Scientist: The target is a DUF1330 domain-containing protein from Actinomycetota, possibly a single domain of it, and the binder is an 87-residue minibinder.

Target sequence: MATLVVLSTPRVGEEEALQTYVQQVMPLLVGAGGTVVKRVGITDVVAGSPGPGFVFVMDFEKVTTIQDVFRSPAYAALIPVRDRGFERMEILITEDLPSTGG

Starting binder: SAAEQLRRDRALARKEMIRMLGRVVIFPSDDAEEEIRLVREFREEVLRYAKHPAVIEEVREVYDSLIRFARAQDRKRKAAKAAKAKQ

Structure prediction before any mutation:
Amino acid sequence: MATLVVLSTPRVGEEEALQTYVQQVMPLLVGAGGTVVKRVGITDVVAGSPGPGFVFVMDFEKVTTIQDVFRSPAYAALIPVRDRGFERMEILITEDLPSTGG
Amino acid sequence: SAAEQLRRDRALARKEMIRMLGRVVIFPSDDAEEEIRLVREFREEVLRYAKHPAVIEEVREVYDSLIRFARAQDRKRKAAKAAKAKQ
């Protein structure tokens, strides 16, 4: 099981680019088998510097599934609109830490 | 000082504008009238504490742009539903 975690700060005044990225990236992620776990807005930053914005969490079957989406030509085509619409974006690919099954 | 007031006002106003971008642009609802009402309420709330003229101007421009955006998206959604219903 793998988890995509995105911290993002939208760029004020770039509403069309913001919408375009979200509308086009979601089919890529859902089409690869991603399931939305959580969508939350950041109210306060207690420590660190992620900036204001949002945290988005999706679960996937494997780390490589997520890697393949972000390495795809379809995603690469979205990078310009992503960078136009978001002031900051941190995209983290994670896997479960070992537990009882290691 | 005026420079400190500008920085403080801008930081607070941008935080609120970013929250509103989430509601209107990133996670919109089907109820455009409610979204527009909330945008106007938050605009007035921000304008109650923003004191620097440059920030006041920015808040008004951005929030008016958000209202226009929300209305345009609502029109697109309603047009798409009407076109599909004709099939």

Where do they meet?

Colleague: The structures are predicted, and the binding verdicts are computed from their interfaces, not measured. The target offers a nonpolar patch, including P10, V12, L18, P52 and F54, beside the polar E15, E16 and Q19. The binder's first helix and the following loop cover the patch, while its third helix meets the polar edge. Each mutant is compared with the working design, the best so far.

Scientist: What does I18V+F27L+S65T do? Binder I18 rests on target P10 and P52, F27 lies against target R39 and F54, and S65 grazes target E15.

Colleague: It greatly underperforms in silico, with no reliable placement on the target. Trimming two hydrophobic side chains may remove needed packing, though the mutations' effects cannot be separated.

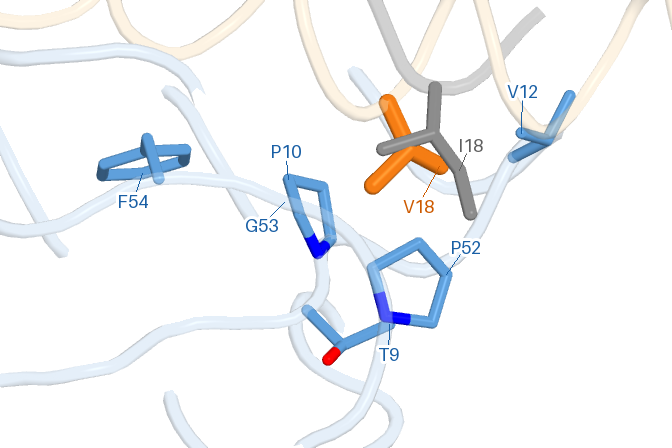
I18V near target P10, P52 and F54, with the old side chain gray, the new one orange and target residues blue. Each close-up shows one of several predicted models, with close polar atoms joined by dashes; the text goes by what most predictions agree on, which may be fewer bonds.

Scientist: And K15D+R19M+F27L? In the first helix, K15 hydrogen-bonds to the backbone of target T43 and R19 brushes target F54, which F27 also touches.

Colleague: This is a far poorer predicted binder, and its pose is uncertain. Both mutants share F27L, which suggests the aromatic ring matters without proving it.

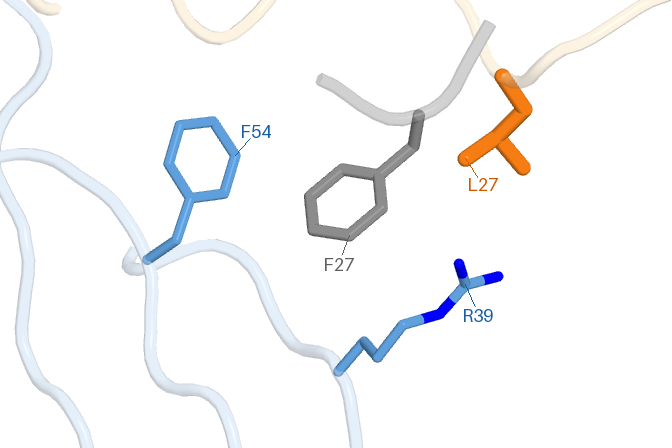
F27L beside target R39 and F54, overlaid on the earlier design's pose.

Scientist: What about V25I+F42D+Q73N? V25 touches target E15, L18 and Q19, F42 in the second helix has no lasting contact, and Q73 packs and hydrogen-bonds with target Q19.

Colleague: It outperforms the start by a wide margin in silico and becomes the working design. I25 sits against target L18 and Q19, and N73 keeps the hydrogen bond. Binder S65 gains a hydrogen bond to target E15, and F69 reaches target E16. Isoleucine may fill its space better, but no single mutation can take the credit.

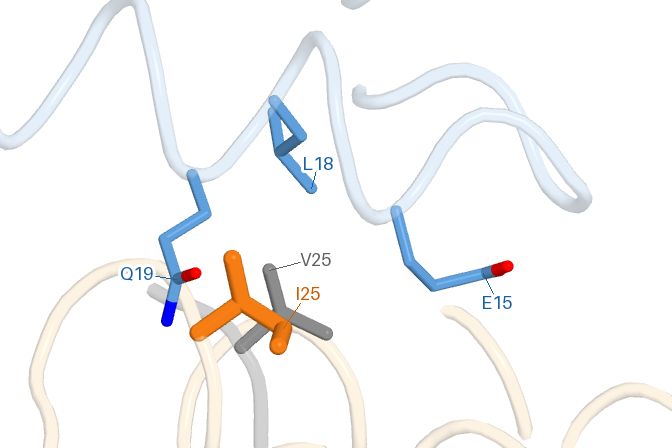
V25I beside target E15, L18 and Q19.

Scientist: How does R14W+I25L+F69L fare? R14 forms a salt bridge with target E87, I25 meets target L18 and Q19, and F69 covers target E15, E16 and Q19.

Colleague: It is predicted to destabilize the complex greatly. W14 trades the salt bridge for contact with target V12 and P52, L25 keeps its partners, and L69 misses target E16. Binder M17 and L21 both leave target V12, so tryptophan may be displacing useful packing.

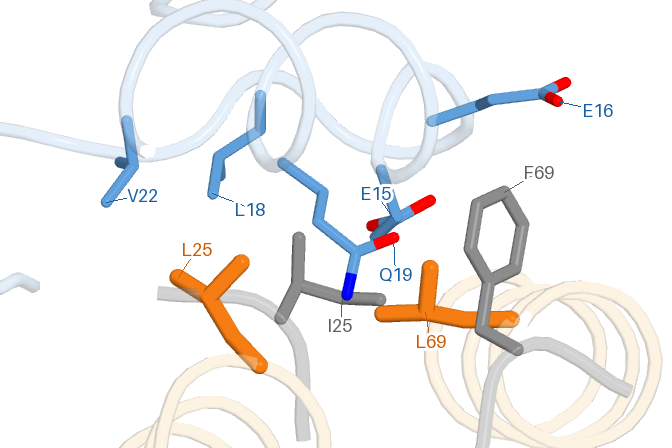
I25L and F69L near target E15, E16, L18 and Q19.

Scientist: Take M17D+G22Y+L66R. M17 leans on target V12, while G22 and L66 only skim target F54 and E15, respectively.

Colleague: The mutant underperforms heavily in silico and has no dependable pose. Aspartate is a poor partner for valine, and tyrosine may not fit where glycine sits.

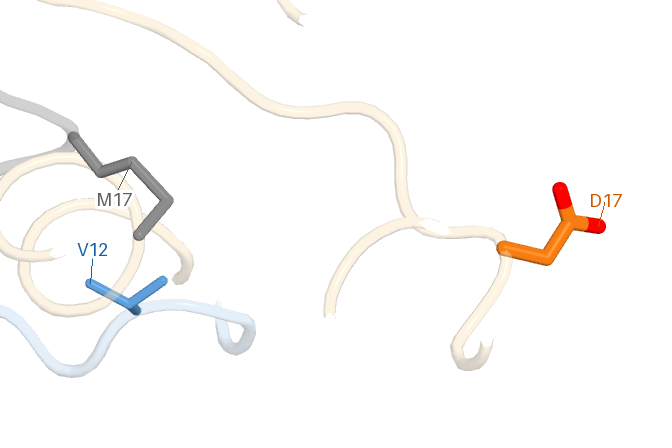
M17D beside target V12, overlaid on the earlier design's pose.

Scientist: What happens with I25W+F69W+N73L? All three old residues contact target Q19, N73 through a hydrogen bond.

Colleague: Predicted binding is much poorer, with no clear docking arrangement. Two tryptophans may crowd this edge, and leucine's side chain cannot hydrogen-bond.

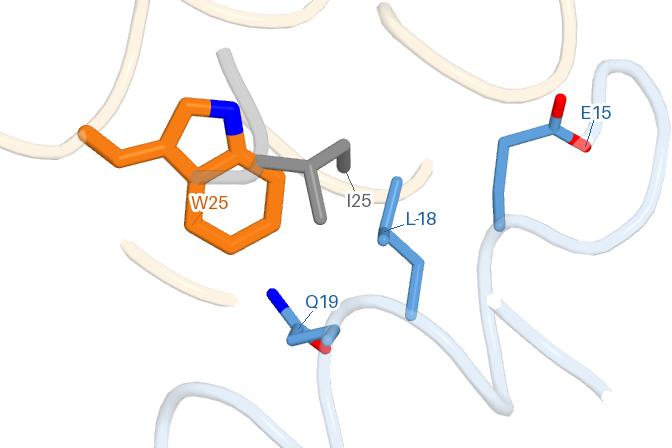
I25W near target E15, L18 and Q19, overlaid on the earlier design's pose.

Scientist: And L21R+I26M+F27E? L21 nestles among target P10, V12, E15 and L18. I26 touches target P10, V22 and F54, and F27 meets target R39 and F54.

Colleague: It underperforms in silico. The binder shifts, R21 only grazes target P10 and V12, M26 lies against target Q19 and V22, and E27 finds no steady partner. The R14 salt bridge also disappears. Charged side chains probably suit this largely nonpolar surface poorly.

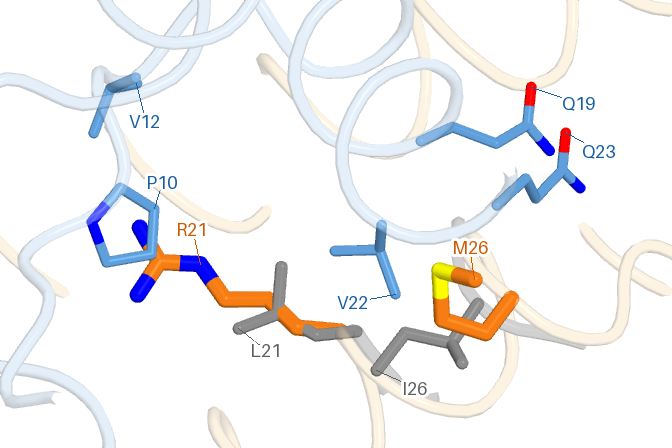
I26M and L21R near target P10, V12, Q19 and V22, with the old binder overlaid on the new pose.

Scientist: What about V62F+F69R+N73Q, all in the third helix? V62 touches target V12, F69 spans the polar edge, and N73 hydrogen-bonds to target Q19.

Colleague: Predicted binding is essentially unchanged, so the working design stays. F62 and Q73 keep the same partners. R69 touches target E15, forms a salt bridge with E16 and hydrogen-bonds to Q19, while binder S65 loses its hydrogen bond. Gains and losses may cancel.

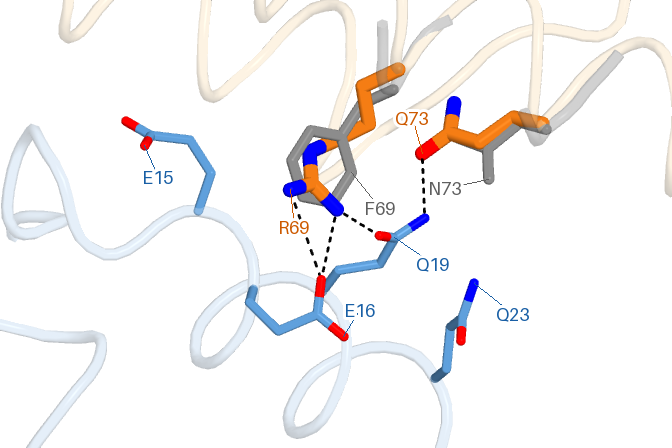
F69R and N73Q near target E15, E16 and Q19.

Scientist: Consider L21K+E58M+F69H. L21 sits on the nonpolar patch, E58 brushes target V12, and F69 lies across target E15, E16 and Q19.

Colleague: A much poorer predicted binder results, without a trustworthy pose. As with L21R, putting charge against the patch is a plausible cause.

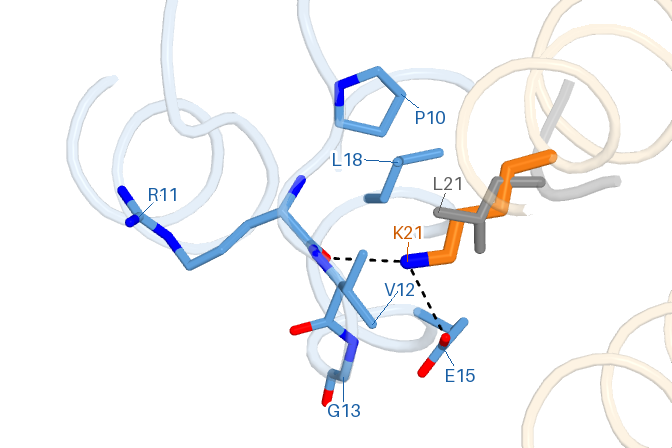
L21K among target P10, V12, E15 and L18.

Scientist: How about I18F+I25Q+F27E? I18 contacts target P10, P52 and F54, I25 target L18 and Q19, and F27 target R39 and F54.

Colleague: In silico, it underperforms sharply. F18 gains target V12 and G53 but loses F54, Q25 retains only target Q19, and E27 again has no lasting contact. Binder M17 and L21 lose target V12. The polar replacements likely sacrifice packing, and the new ring may displace its neighbours.

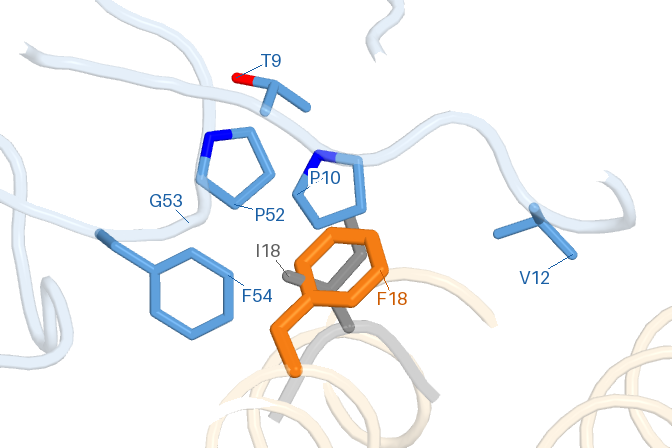
I18F near target P10, V12, P52 and G53.

Scientist: What does L47E+E61R+F69R give? L47 and E61, in the second and third helices, have no steady target contact. F69 covers the polar edge.

Colleague: It is a better predicted binder and becomes the working design. R69 lies along target E15 and E16, with a salt bridge to E16 and a hydrogen bond to Q19. Binder E47 and R61 remain unengaged, and V62 and S65 lose contacts. Arginine plausibly complements the acidic edge, but the earlier F69R mutant only breaks even, so the accompanying mutations seem to matter.

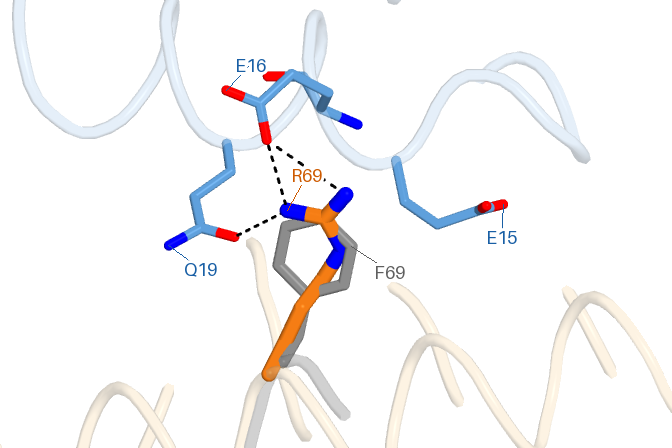
F69R beside target E15, E16 and Q19.

Scientist: And R14N+K15A+R69Y? R14 and R69 pair with target E87 and E16, respectively, while K15 now just skims target T43.

Colleague: These mutations are predicted to destabilize the complex severely, leaving its geometry unresolved. Neither salt bridge can survive the substitutions, which may explain the decline.

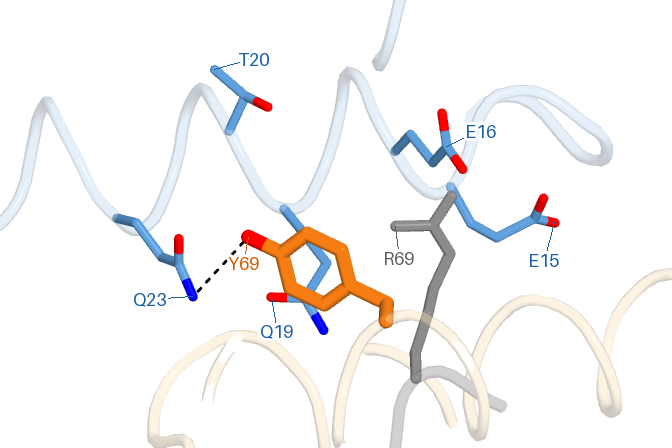
R69Y near target E15, E16 and Q19.

Scientist: What about K15R+I18W+R69K? K15 grazes target T43, I18 rests on target P10, P52 and F54, and R69 engages target E15, E16 and Q19.

Colleague: It is a far poorer predicted binder. R15 gains a hydrogen bond to the backbone of target T43 and a salt bridge with target D44. W18 adds target T9, V12 and a hydrogen bond to P10's backbone, but leaves F54. K69 touches only target E15. The additions apparently cannot repay the losses.

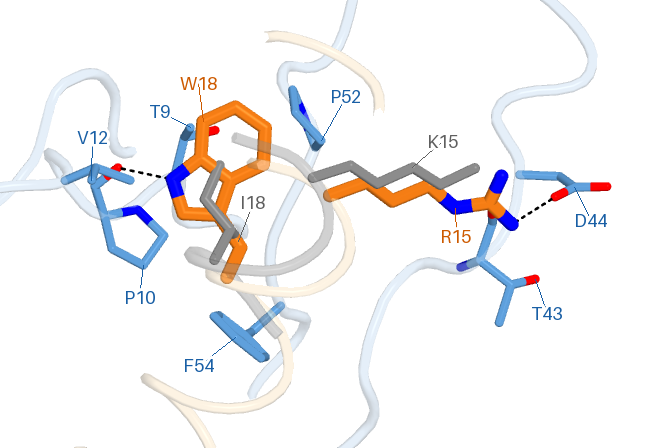
I18W and K15R near target P10, V12, T43 and D44.

Scientist: How does I25V+I26W+S65K compare? I25 currently touches target E15, L18 and Q19, I26 target P10, L18, V22 and F54, and S65 brushes target E15.

Colleague: It greatly underperforms in silico. V25 loses target E15, and W26 exchanges target P10 and L18 for F56 and F86. K65 forms a salt bridge with target E15 and a hydrogen bond to G13's backbone, but binder I18 and R69 lose packing. The larger side chains may disturb those neighbours.

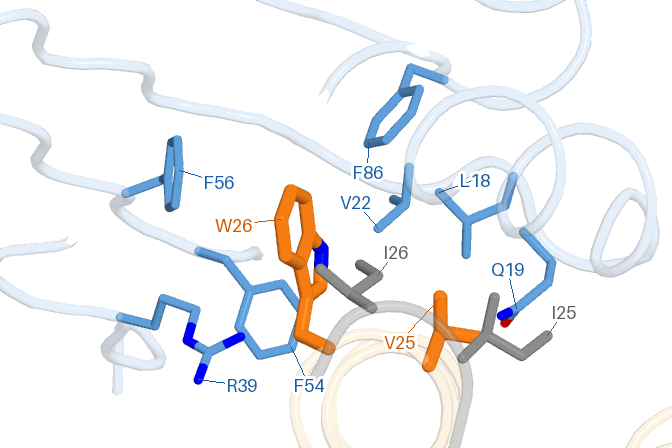
I26W and I25V near target L18, V22, F54, F56 and F86.

Scientist: And I18W+I25K+R69N? I18 lies on the patch, I25 meets target E15, L18 and Q19, and R69 pairs with target E16.

Colleague: Predicted binding is far poorer. The binder moves, and although W18 keeps the old partners, K25 disengages and binder M17 and L21 lose target V12. N69 hydrogen-bonds to target Q19, T20 and E16's backbone, without a salt bridge. New polar contacts seem unable to replace the lost packing and charge pairing.

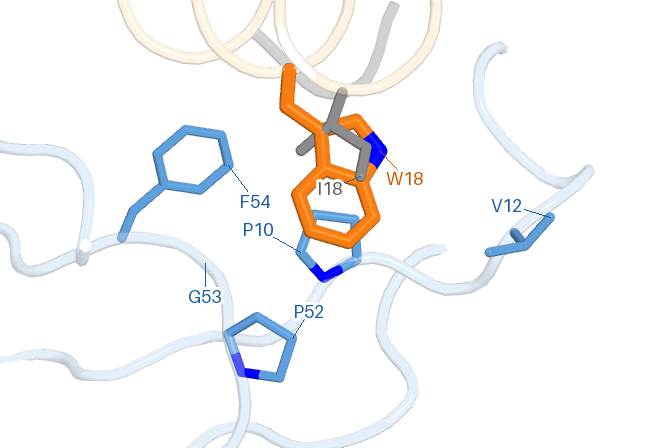
I18W near target P10, P52 and F54, with the old binder overlaid on the new pose.

Scientist: What about S29T+R43F+V62L? S29 in the loop and R43 in the second helix lack steady target contacts, and V62 lightly touches target V12, G13 and E15.

Colleague: The mutant is predicted to stabilize the complex and is carried forward. L62 settles against target E15, while T29 and F43 stay unengaged. R69 shifts its packing from target E16 to Q19, and I26 loses target P10 and V22. Leucine's longer reach may help, but these contacts do not clearly explain the gain.

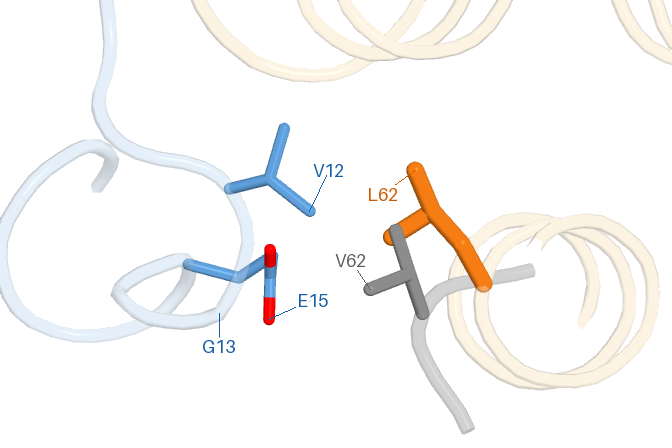
V62L beside target V12, G13 and E15.

Scientist: Which design is best overall?

Colleague: That one, a far better predicted binder than the start, with a confidently modelled interface. It combines V25I+F42D+Q73N, L47E+E61R+F69R and S29T+R43F+V62L.

Final binder: SAAEQLRRDRALARKEMIRMLGRVIIFPTDDAEEEIRLVREDFEEVERYAKHPAVIEEVRRLYDSLIRRARANDRKRKAAKAAKAKQ

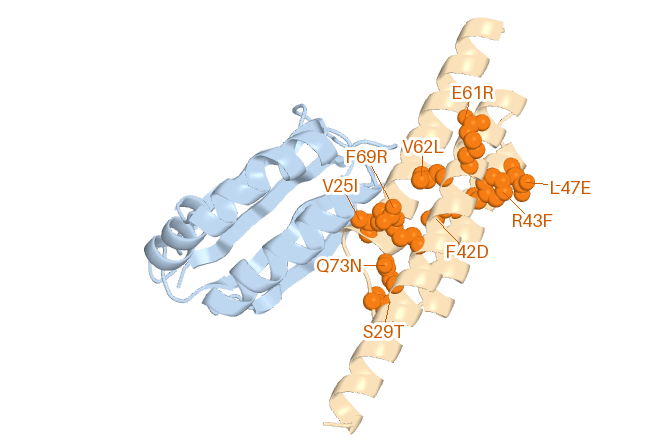
The final complex, with the target pale blue, the binder pale orange and side chains that differ from the start as orange spheres.

Scientist: So what does this target want from a binder?

Colleague: The predictions favor a hydrophobic centre of moderately sized side chains: binder M17 on target V12, I18 on target P10, P52 and F54, L21 and I25 around target L18, and I26 on target F54 and F86. Beside them, they favor aromatic F27 against target R39, F54 and F56. At the edges, they favor binder R14 and R69 pairing with target E87 and E16, leucine at 62 against target E15, and an amide at 73 for target Q19.

Because the mutations come in groups, each preference is an inference. Still, the predictions argue against charged or polar residues in the centre, smaller side chains at binder 18 and 27, bulky rings at 18, 25 or 26, and extra contacts bought at the cost of central packing or either salt bridge.